Researcher: The site on this DUF2508 family protein from Clostridium mixes exposed strand backbone, which needs hydrogen-bond partners, with helices where greasy side chains lie among charged ones. How does a nanobody satisfy both?

The target sequence: MSESVITFEFTKKQLKQIKKDILEGIDKALADMEAAESFFQNTTDSKLIEVAIFYKQAAVTRYEYLLTMAKQYDISITAKDLINKNSIQAYYNI

The starting nanobody: QVQLVESGGGLVQPGGSLRLSCAASGFTVSTSDLSWVRQAPGEGFEWVSSIRPFLGPIDGDSAKGRFTTSRDDAKNTLYLQMSNLQPEDTGVYYCATTTIFGRHLVLLSWGQGTQVTVSS

The two are predicted to dock like this:
């Protein structure tokens, strides 16, 4: 049917769960960035260095996508929400 | 051309199970916002669940922990596993492309649907 737009409003409980899911995805992306950096620092093979660079870039992009997703839901992500990610937050807050 | 084809509906007794499938073409399921919705006769649409890239599914109130939404990227197909079905679950089930605007899920397109009938 195309006569009116069909929509569903998220409940506060559903938005809270969505925020939790997004924060878990952000945690994974930040952990991947740290792992890629450690791998980069601990290898001398040029192909493995290249792998680390692309892996880090993909994780950074995934992090940015998840922030965009939070905006779509009109969900605020605060500094307190990200407190256990201080090294990455400090890097991107420059 | 975006197409969605639902299948797997049928007649089941209360307490039974069904797995619905949604074959997608013209777009990639793994990178899309997709939802299951249903419509009982004479009623409006009811949101069952949604799934988005990188996140697990989120359930609407009608799922009540009895339904599991998943996808198979290799088959470009969305699934709804329904268990402990009750007569109030009767209706036409649609898979839909959706988007998010503010705090609302917005339906964009859907298939012809598949009938689920729960009756003794």
């Amino acid at each position: 049917m195309s006569e009116s737009v069909i929509t569903f409003e998220f409940t506060k409980k559903q938005l809270k769960q969505i925020k939790k899911d997004i924060l878990e995805g952000i945690d994974k992306a930040l952990a991947d960035m740290e792992a890629a950096e450690s791998f980069f620092q601990n290898t001398t093979d040029s192909k493995l260095i290249e792998v680390a660079i692309f892996y880090k870039q993909a994780a950074v992009t995934r992090y940015e996508y998840l922030l965009t997703m939070a905006k779509q839901y009109d969900i605020s992500i605060t500094a307190k929400d990200l407190i256990n990610k201080n090294s990455i937050q400090a890097y991107y807050n420059i | 051309q975006v197409q969605l084809v639902e299948s797997g509906g049928g007649l089941v007794q209360p307490g039974g199970s069904l797995r619905l499938s949604c074959a997608a073409s013209g777009f990639t399921v793994s990178t899309s916002d997709l939802s299951w919705v249903r419509q009982a006769p004479g009623e409006g649409f009811e949101w069952v669940s949604s799934i988005r890239p990188f996140l697990g599914p989120i359930d609407g109130d009608s799922a009540k922990g009895r339904f599991t939404t998943s996808r198979d990227d290799a088959k470009n197909t969305l699934y709804l596993q329904m268990s402990n079905l009750q007569p109030e679950d009767t209706g036409v089930y649609y898979c839909a492309t959706t988007t998010i605007f503010g705090r609302h899920l917005v339906l964009l397109s859907w298939g012809q649907g598949t009938q689920v009938t729960v009756s003794s």

Modeller: All structures and binding effects here are computed predictions, not measurements. Numbering is sequential along each chain, not an antibody scheme. The binder's CDR3 pairs with the target's strand, CDR2 lies against its helices, and the framework covers its Ile6, Phe8 and Phe10. Each mutant is built on and compared with the working design, the best so far.

Researcher: How do Phe54→Leu in CDR2, with Arg103→Tyr and Leu105→His in CDR3, alter recognition?

Modeller: Predicted recognition worsens. Leu54 loses the target's Arg62, Tyr103 swaps a salt bridge to its Asp74 for a hydrogen bond, and polar His105 stops packing against its Phe8. Any of these could contribute.

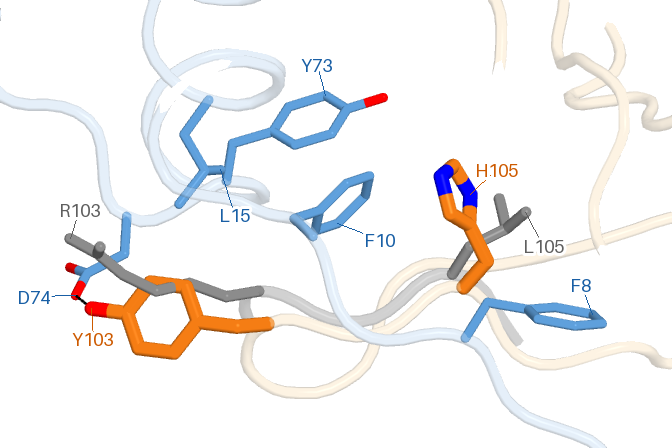
Arg103→Tyr and Leu105→His near the target's Phe8, Phe10 and Asp74, with old side chains gray, new ones orange and target residues blue. Dashes in these pictures mark polar contacts in a single prediction; only those that persist from model to model count as bonds in the text.

Researcher: True or false: Ile58→Leu in CDR2 would boost affinity.

Modeller: False; predicted affinity stays level. Leucine trades the target's Gln14 for Phe10 while keeping Gln17 and Ile18, apparently an even exchange. The starting design stays.

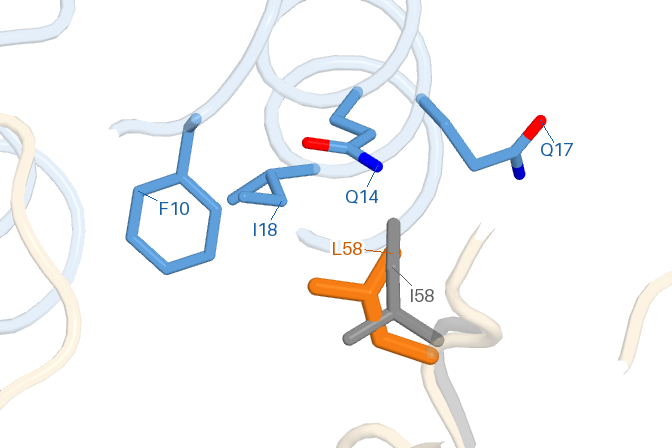
Ile58→Leu beside the target's Phe10, Gln14, Gln17 and Ile18.

Researcher: How do Arg52→Val and Pro53→Ala in CDR2, plus Leu105→Phe, change binding?

Modeller: They severely erode predicted binding. Valine cannot make Arg52's hydrogen bond to the target's Tyr73, alanine frees the loop, and phenylalanine adds bulk beside the target's Phe8 and Phe10. No reliable pose emerges, so the cause is uncertain.

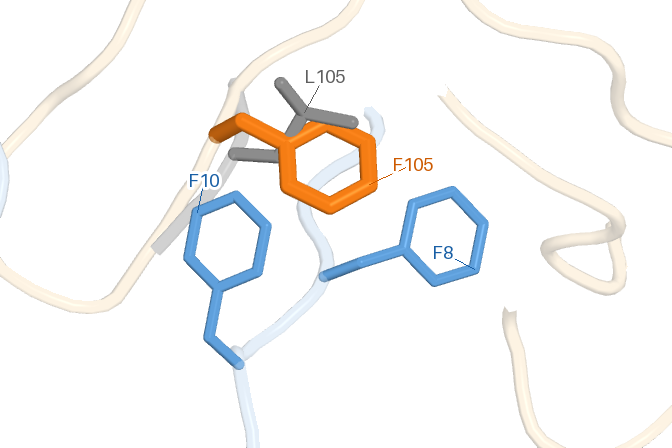
Leu105→Phe with the target's Phe8 and Phe10.

Researcher: Up, down or flat for Leu34→Met in CDR1, Phe54→Tyr, and Phe101→Arg in CDR3?

Modeller: Flat, by prediction. Tyr54 keeps a ring against the target's Arg62 and Tyr65. Position 34 makes no lasting contact, and either residue at 101 only grazes the target's Gln72.

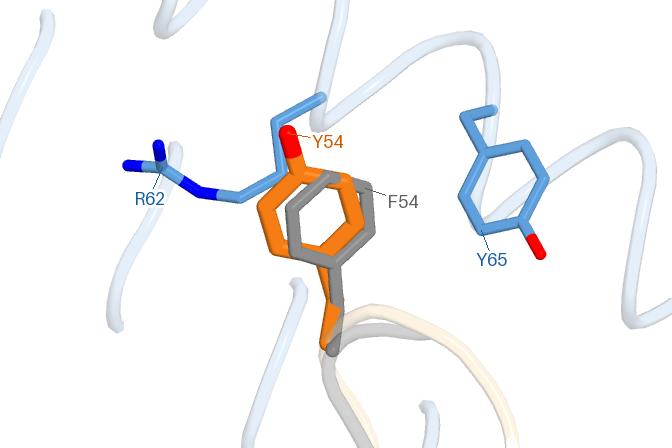
Phe54→Tyr against the target's Arg62 and Tyr65.

Researcher: What does Val106→Ile in CDR3 do to the bound state?

Modeller: The modelled bound state is essentially unaltered. Both β-branched side chains suit a strand and rest on the target's Thr7, although the binder's His104 now loses Thr7 and Phe8.

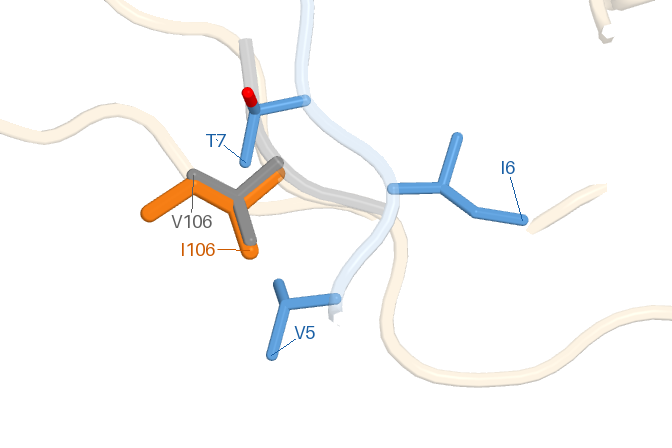
Val106→Ile beside the target's Val5, Ile6 and Thr7.

Researcher: How do Ile58→Leu, Phe101→Arg and, in CDR3, His104→Tyr alter recognition?

Modeller: Predicted recognition improves, making this the working design. Tyr104 packs against only the target's Glu9, where histidine also reached Thr7 and Phe8. The binder's Arg103 moves its salt bridge from the target's Asp74 to Glu9, and framework Phe45 gains the target's Phe8. The other two substitutions appeared in neutral mutants, which hints at Tyr104, but nothing isolates it.

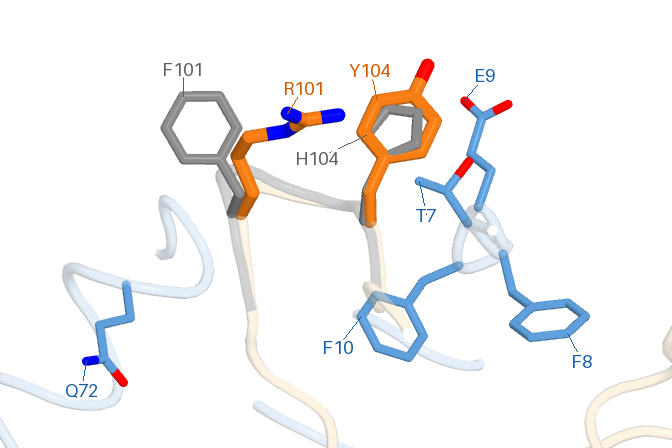
His104→Tyr and Phe101→Arg with the target's Thr7, Phe8, Glu9 and Gln72.

Researcher: True or false: Asp33→Leu in CDR1 would raise affinity.

Modeller: False; computed affinity barely moves. Neither residue steadily touches the target. Elsewhere, the binder's Arg52 loses the target's Tyr73, Leu55 loses Met69 and Tyr104 gains Thr7, with little net effect.

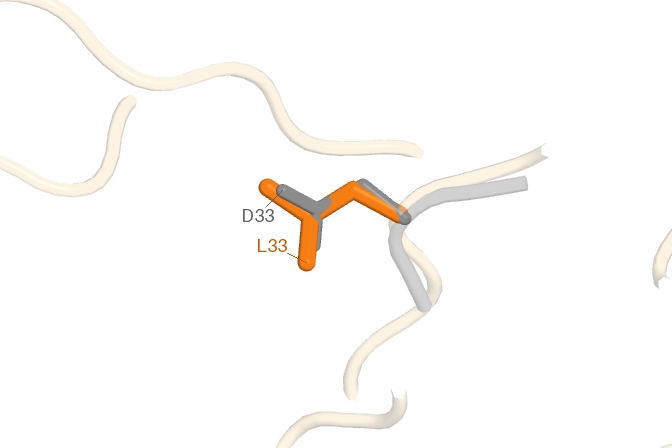
Asp33→Leu, with no target residue close enough to draw.

Researcher: Briefly, how does Tyr104→Phe change binding?

Modeller: It leaves predicted binding as is. The ring still lies on the target's Glu9 and adds Thr7, so the hydroxyl seems dispensable. Tyr104 stays.

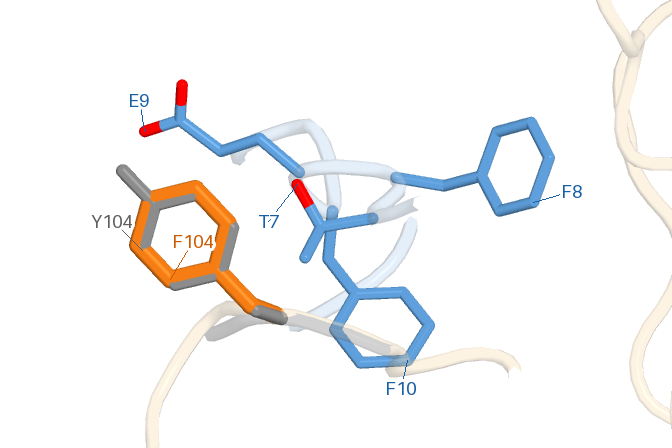
Tyr104→Phe over the target's strand from Thr7 to Phe10.

Researcher: Up, down or flat for Arg52→Tyr, Tyr104→His and Leu105→Gln?

Modeller: Sharply down, in the prediction. Tyr52 still hydrogen-bonds to the target's Tyr73 but forfeits the salt bridge that arginine makes with its Asp21 in the working design. His104 keeps the target's Glu9. Gln105 keeps its contacts but sets an amide against two target phenylalanines, plausibly at a desolvation cost.

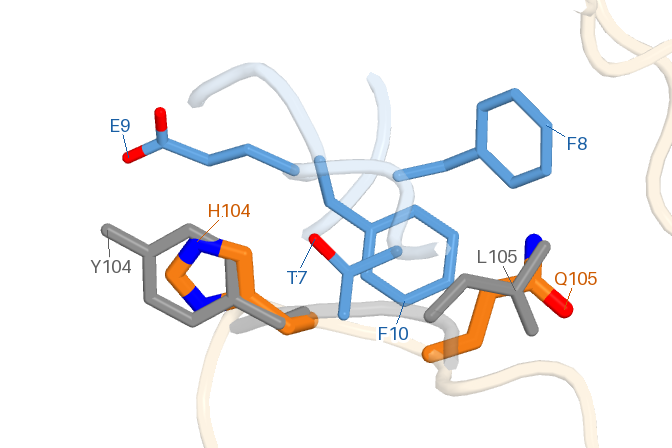
Leu105→Gln and Tyr104→His along the target's Thr7 to Phe10.

Researcher: How do Asp59→Glu in CDR2, Arg101→Ala and Leu105→Trp affect the bound state?

Modeller: It is predicted to be destabilised. Positions 59 and 101 give up only glancing contacts. Trp105 reaches the target's Tyr73, but the binder's Gly102 loses its backbone hydrogen bond to Gln72, and Trp47 loses Phe10. The indole may be crowding its neighbours.

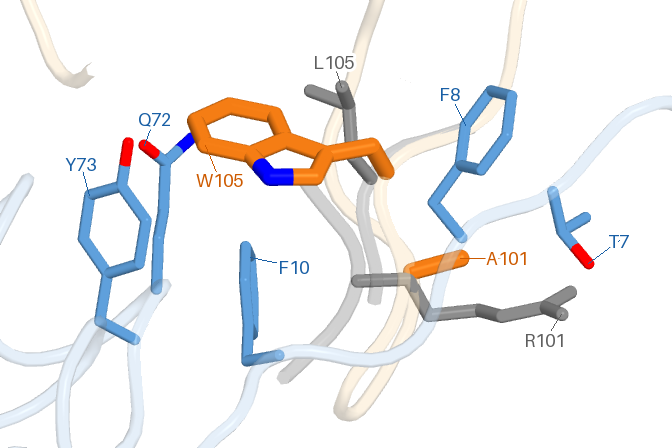
Leu105→Trp and Arg101→Ala near the target's Phe8, Phe10, Gln72 and Tyr73.

Researcher: How do Pro53→Arg, Leu58→Asp and Arg103→Ile alter recognition?

Modeller: Predicted recognition worsens greatly, leaving no trustworthy pose. Aspartate puts a charge where leucine met the target's Phe10 and Ile18, isoleucine cannot form a salt bridge with its Glu9, and CDR2 loses a proline. Their effects cannot be separated.

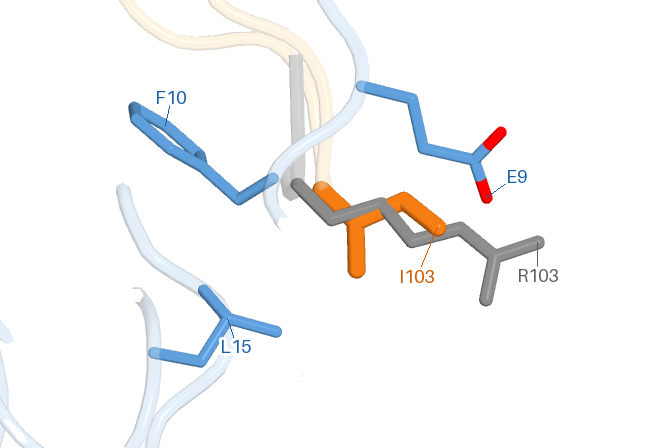
Arg103→Ile near the target's Glu9, Phe10 and Leu15.

Researcher: True or false: Phe54→Val would boost affinity.

Modeller: True; predicted affinity goes up, and this becomes the working design. Valine keeps the target's Arg62 and Tyr65 and adds Leu66, suggesting that a compact side chain nestles closer to this helix. The gain comes despite the binder's Arg52 losing its hydrogen bond to the target's Tyr73.

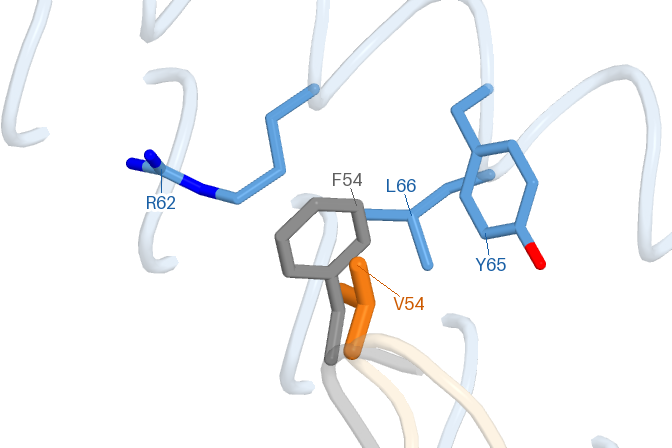
Phe54→Val against the target's Arg62, Tyr65 and Leu66.

Researcher: And how does Leu105→Ile change binding?

Modeller: It leaves expected binding much the same, so leucine stays. Similar in size and greasiness, isoleucine keeps the backbone hydrogen bond to the target's Phe8 and the packing against Phe8 and Phe10.

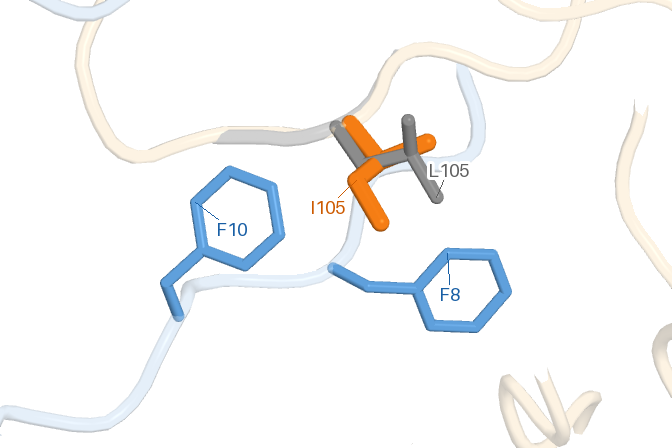
Leu105→Ile beside the target's Phe8 and Phe10.

Researcher: Up, down or flat for Pro53→Leu, with Gly102→Lys and Leu107→Ile in CDR3?

Modeller: Down, as modelled. Lys102 and Ile107 keep their backbone hydrogen bonds and add contacts with the target's Asp74 and Phe8 respectively. Position 53 loses a light touch on its Tyr65, and framework Asp61 loses a hydrogen bond to its Gln14. Replacing proline and glycine may strain the loops, which contacts would not reveal.

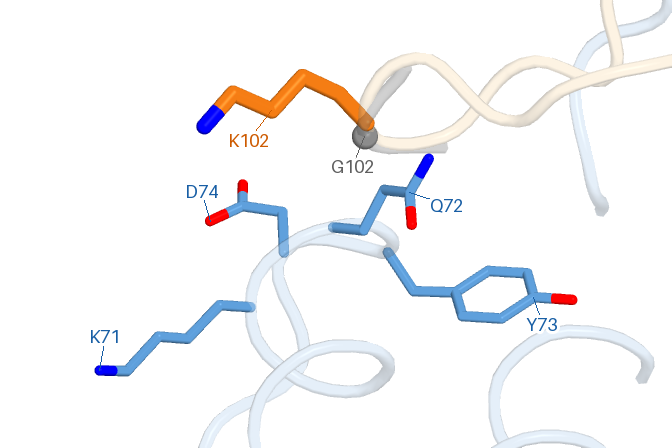
Gly102→Lys near the target's Lys71, Gln72, Tyr73 and Asp74.

Researcher: How would you characterise the impact of Pro53→Lys on the bound state?

Modeller: The computed bound state is destabilised. Lysine, like proline, only brushes the target's Tyr65, but the binder's Val54 loses Arg62 and Leu66, and its Leu55 also loses Leu66. Proline probably holds these neighbours against the helix.

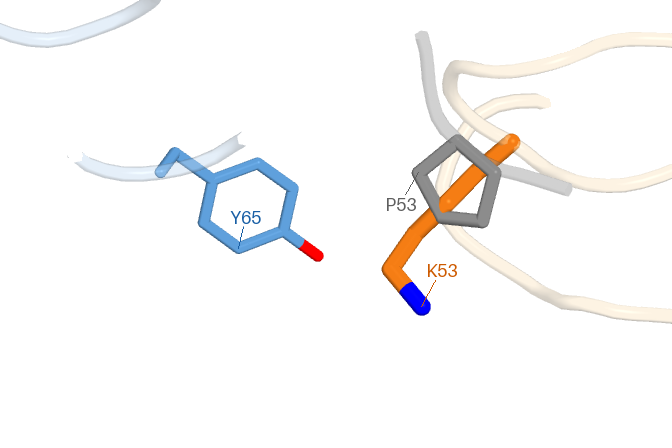
Pro53→Lys beside the target's Tyr65.

Researcher: How do Arg52→Ala, Val54→Phe and, in CDR3, Ile100→Phe alter recognition?

Modeller: Predicted recognition is far worse. Ala52 loses the salt bridge to the target's Asp21, Phe54 gives up its Leu66, and Phe100 keeps its Phe10 and Tyr73 but loses Gln72. The binder's Leu58 also leaves the target's Phe10 and Ile18. Reversing the valine gain probably explains only part of this.

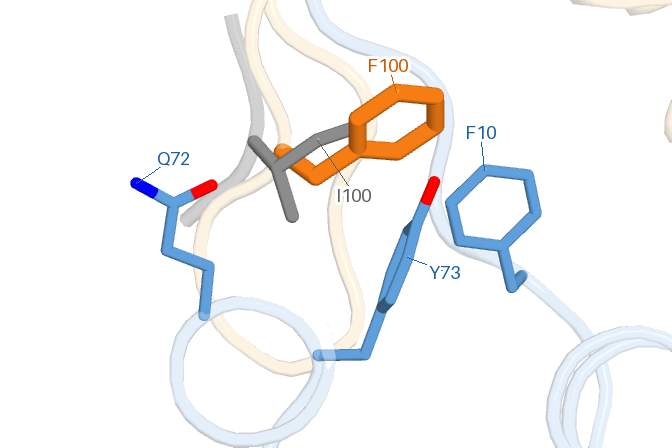
Ile100→Phe among the target's Phe10, Gln72 and Tyr73.

Researcher: True or false: Leu55→Ala in CDR2, Tyr104→Trp and Leu105→Met would raise affinity.

Modeller: False; predicted affinity falls steeply. Leu55 packed against the target's Asp21, Ile22, Leu66 and Met69, and alanine scarcely reaches the last two, probably leaving a cavity. Trp104 loses the target's Thr7, while Met105 keeps leucine's contacts. The binder's Arg52 salt bridge and some framework packing go too, so the blame may be shared.

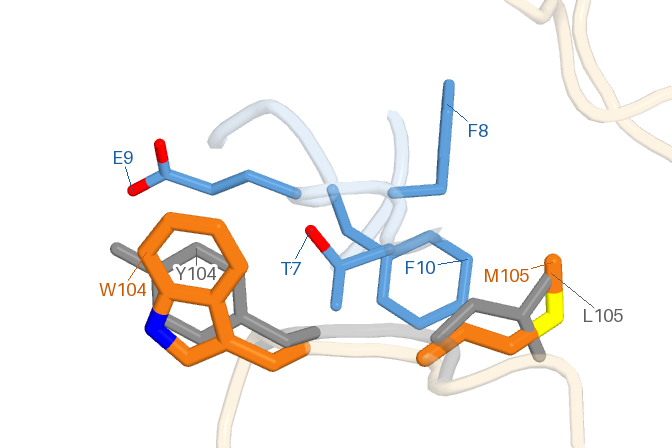
Leu105→Met and Tyr104→Trp along the target's Thr7 to Phe10.

Researcher: How do Leu58→Asp, Arg103→Asn and Tyr104→Trp change binding?

Modeller: They heavily erode predicted binding, and no dependable pose remains. Aspartate again replaces a hydrophobic contact, asparagine shortens a side chain that lay along the target's Glu9 and Leu15, and tryptophan adds bulk. Both Asp58 mutants also lack Arg103, so neither change can be singled out.

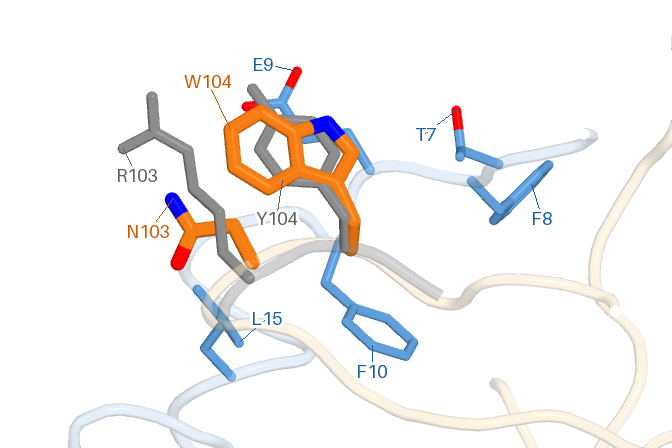
Arg103→Asn and Tyr104→Trp near the target's Thr7, Glu9, Phe10 and Leu15.

Researcher: Which design is best overall?

Modeller: The one carrying Phe54→Val, Ile58→Leu, Phe101→Arg and His104→Tyr. It is predicted to bind far better than the start, with a confidently modelled interface.

Its sequence: QVQLVESGGGLVQPGGSLRLSCAASGFTVSTSDLSWVRQAPGEGFEWVSSIRPVLGPLDGDSAKGRFTTSRDDAKNTLYLQMSNLQPEDTGVYYCATTTIRGRYLVLLSWGQGTQVTVSS

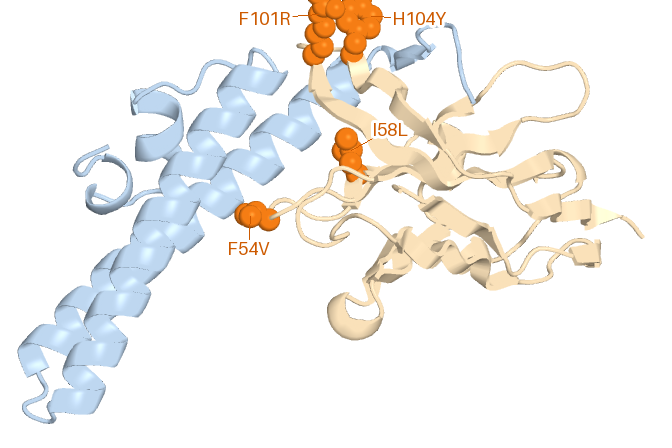
The final complex, with the target pale blue, the binder pale orange and side chains that differ from the start as orange spheres.

Researcher: What does this target want from a binder?

Modeller: The predictions favour a CDR3 whose residues 102, 103, 105 and 107 hydrogen-bond through their backbones to the target's Gln72, Phe10, Phe8 and Ile6. They favour leucine or isoleucine at 105 and tyrosine or phenylalanine at 104, with Ile100 and framework Val37, Phe45 and Trp47 helping cover the target's phenylalanines.

In CDR2 they favour proline at 53, compact valine at 54, Leu55 between the helices, and leucine or isoleucine at 58. The binder's Arg52 and Arg103, near the target's acidic residues, look worth keeping, though neither was replaced alone.

They argue against replacing Pro53 and, on evidence from combined substitutions only, against shrinking Leu55, placing a charge at 58, or putting polar or bulky aromatic side chains at 105.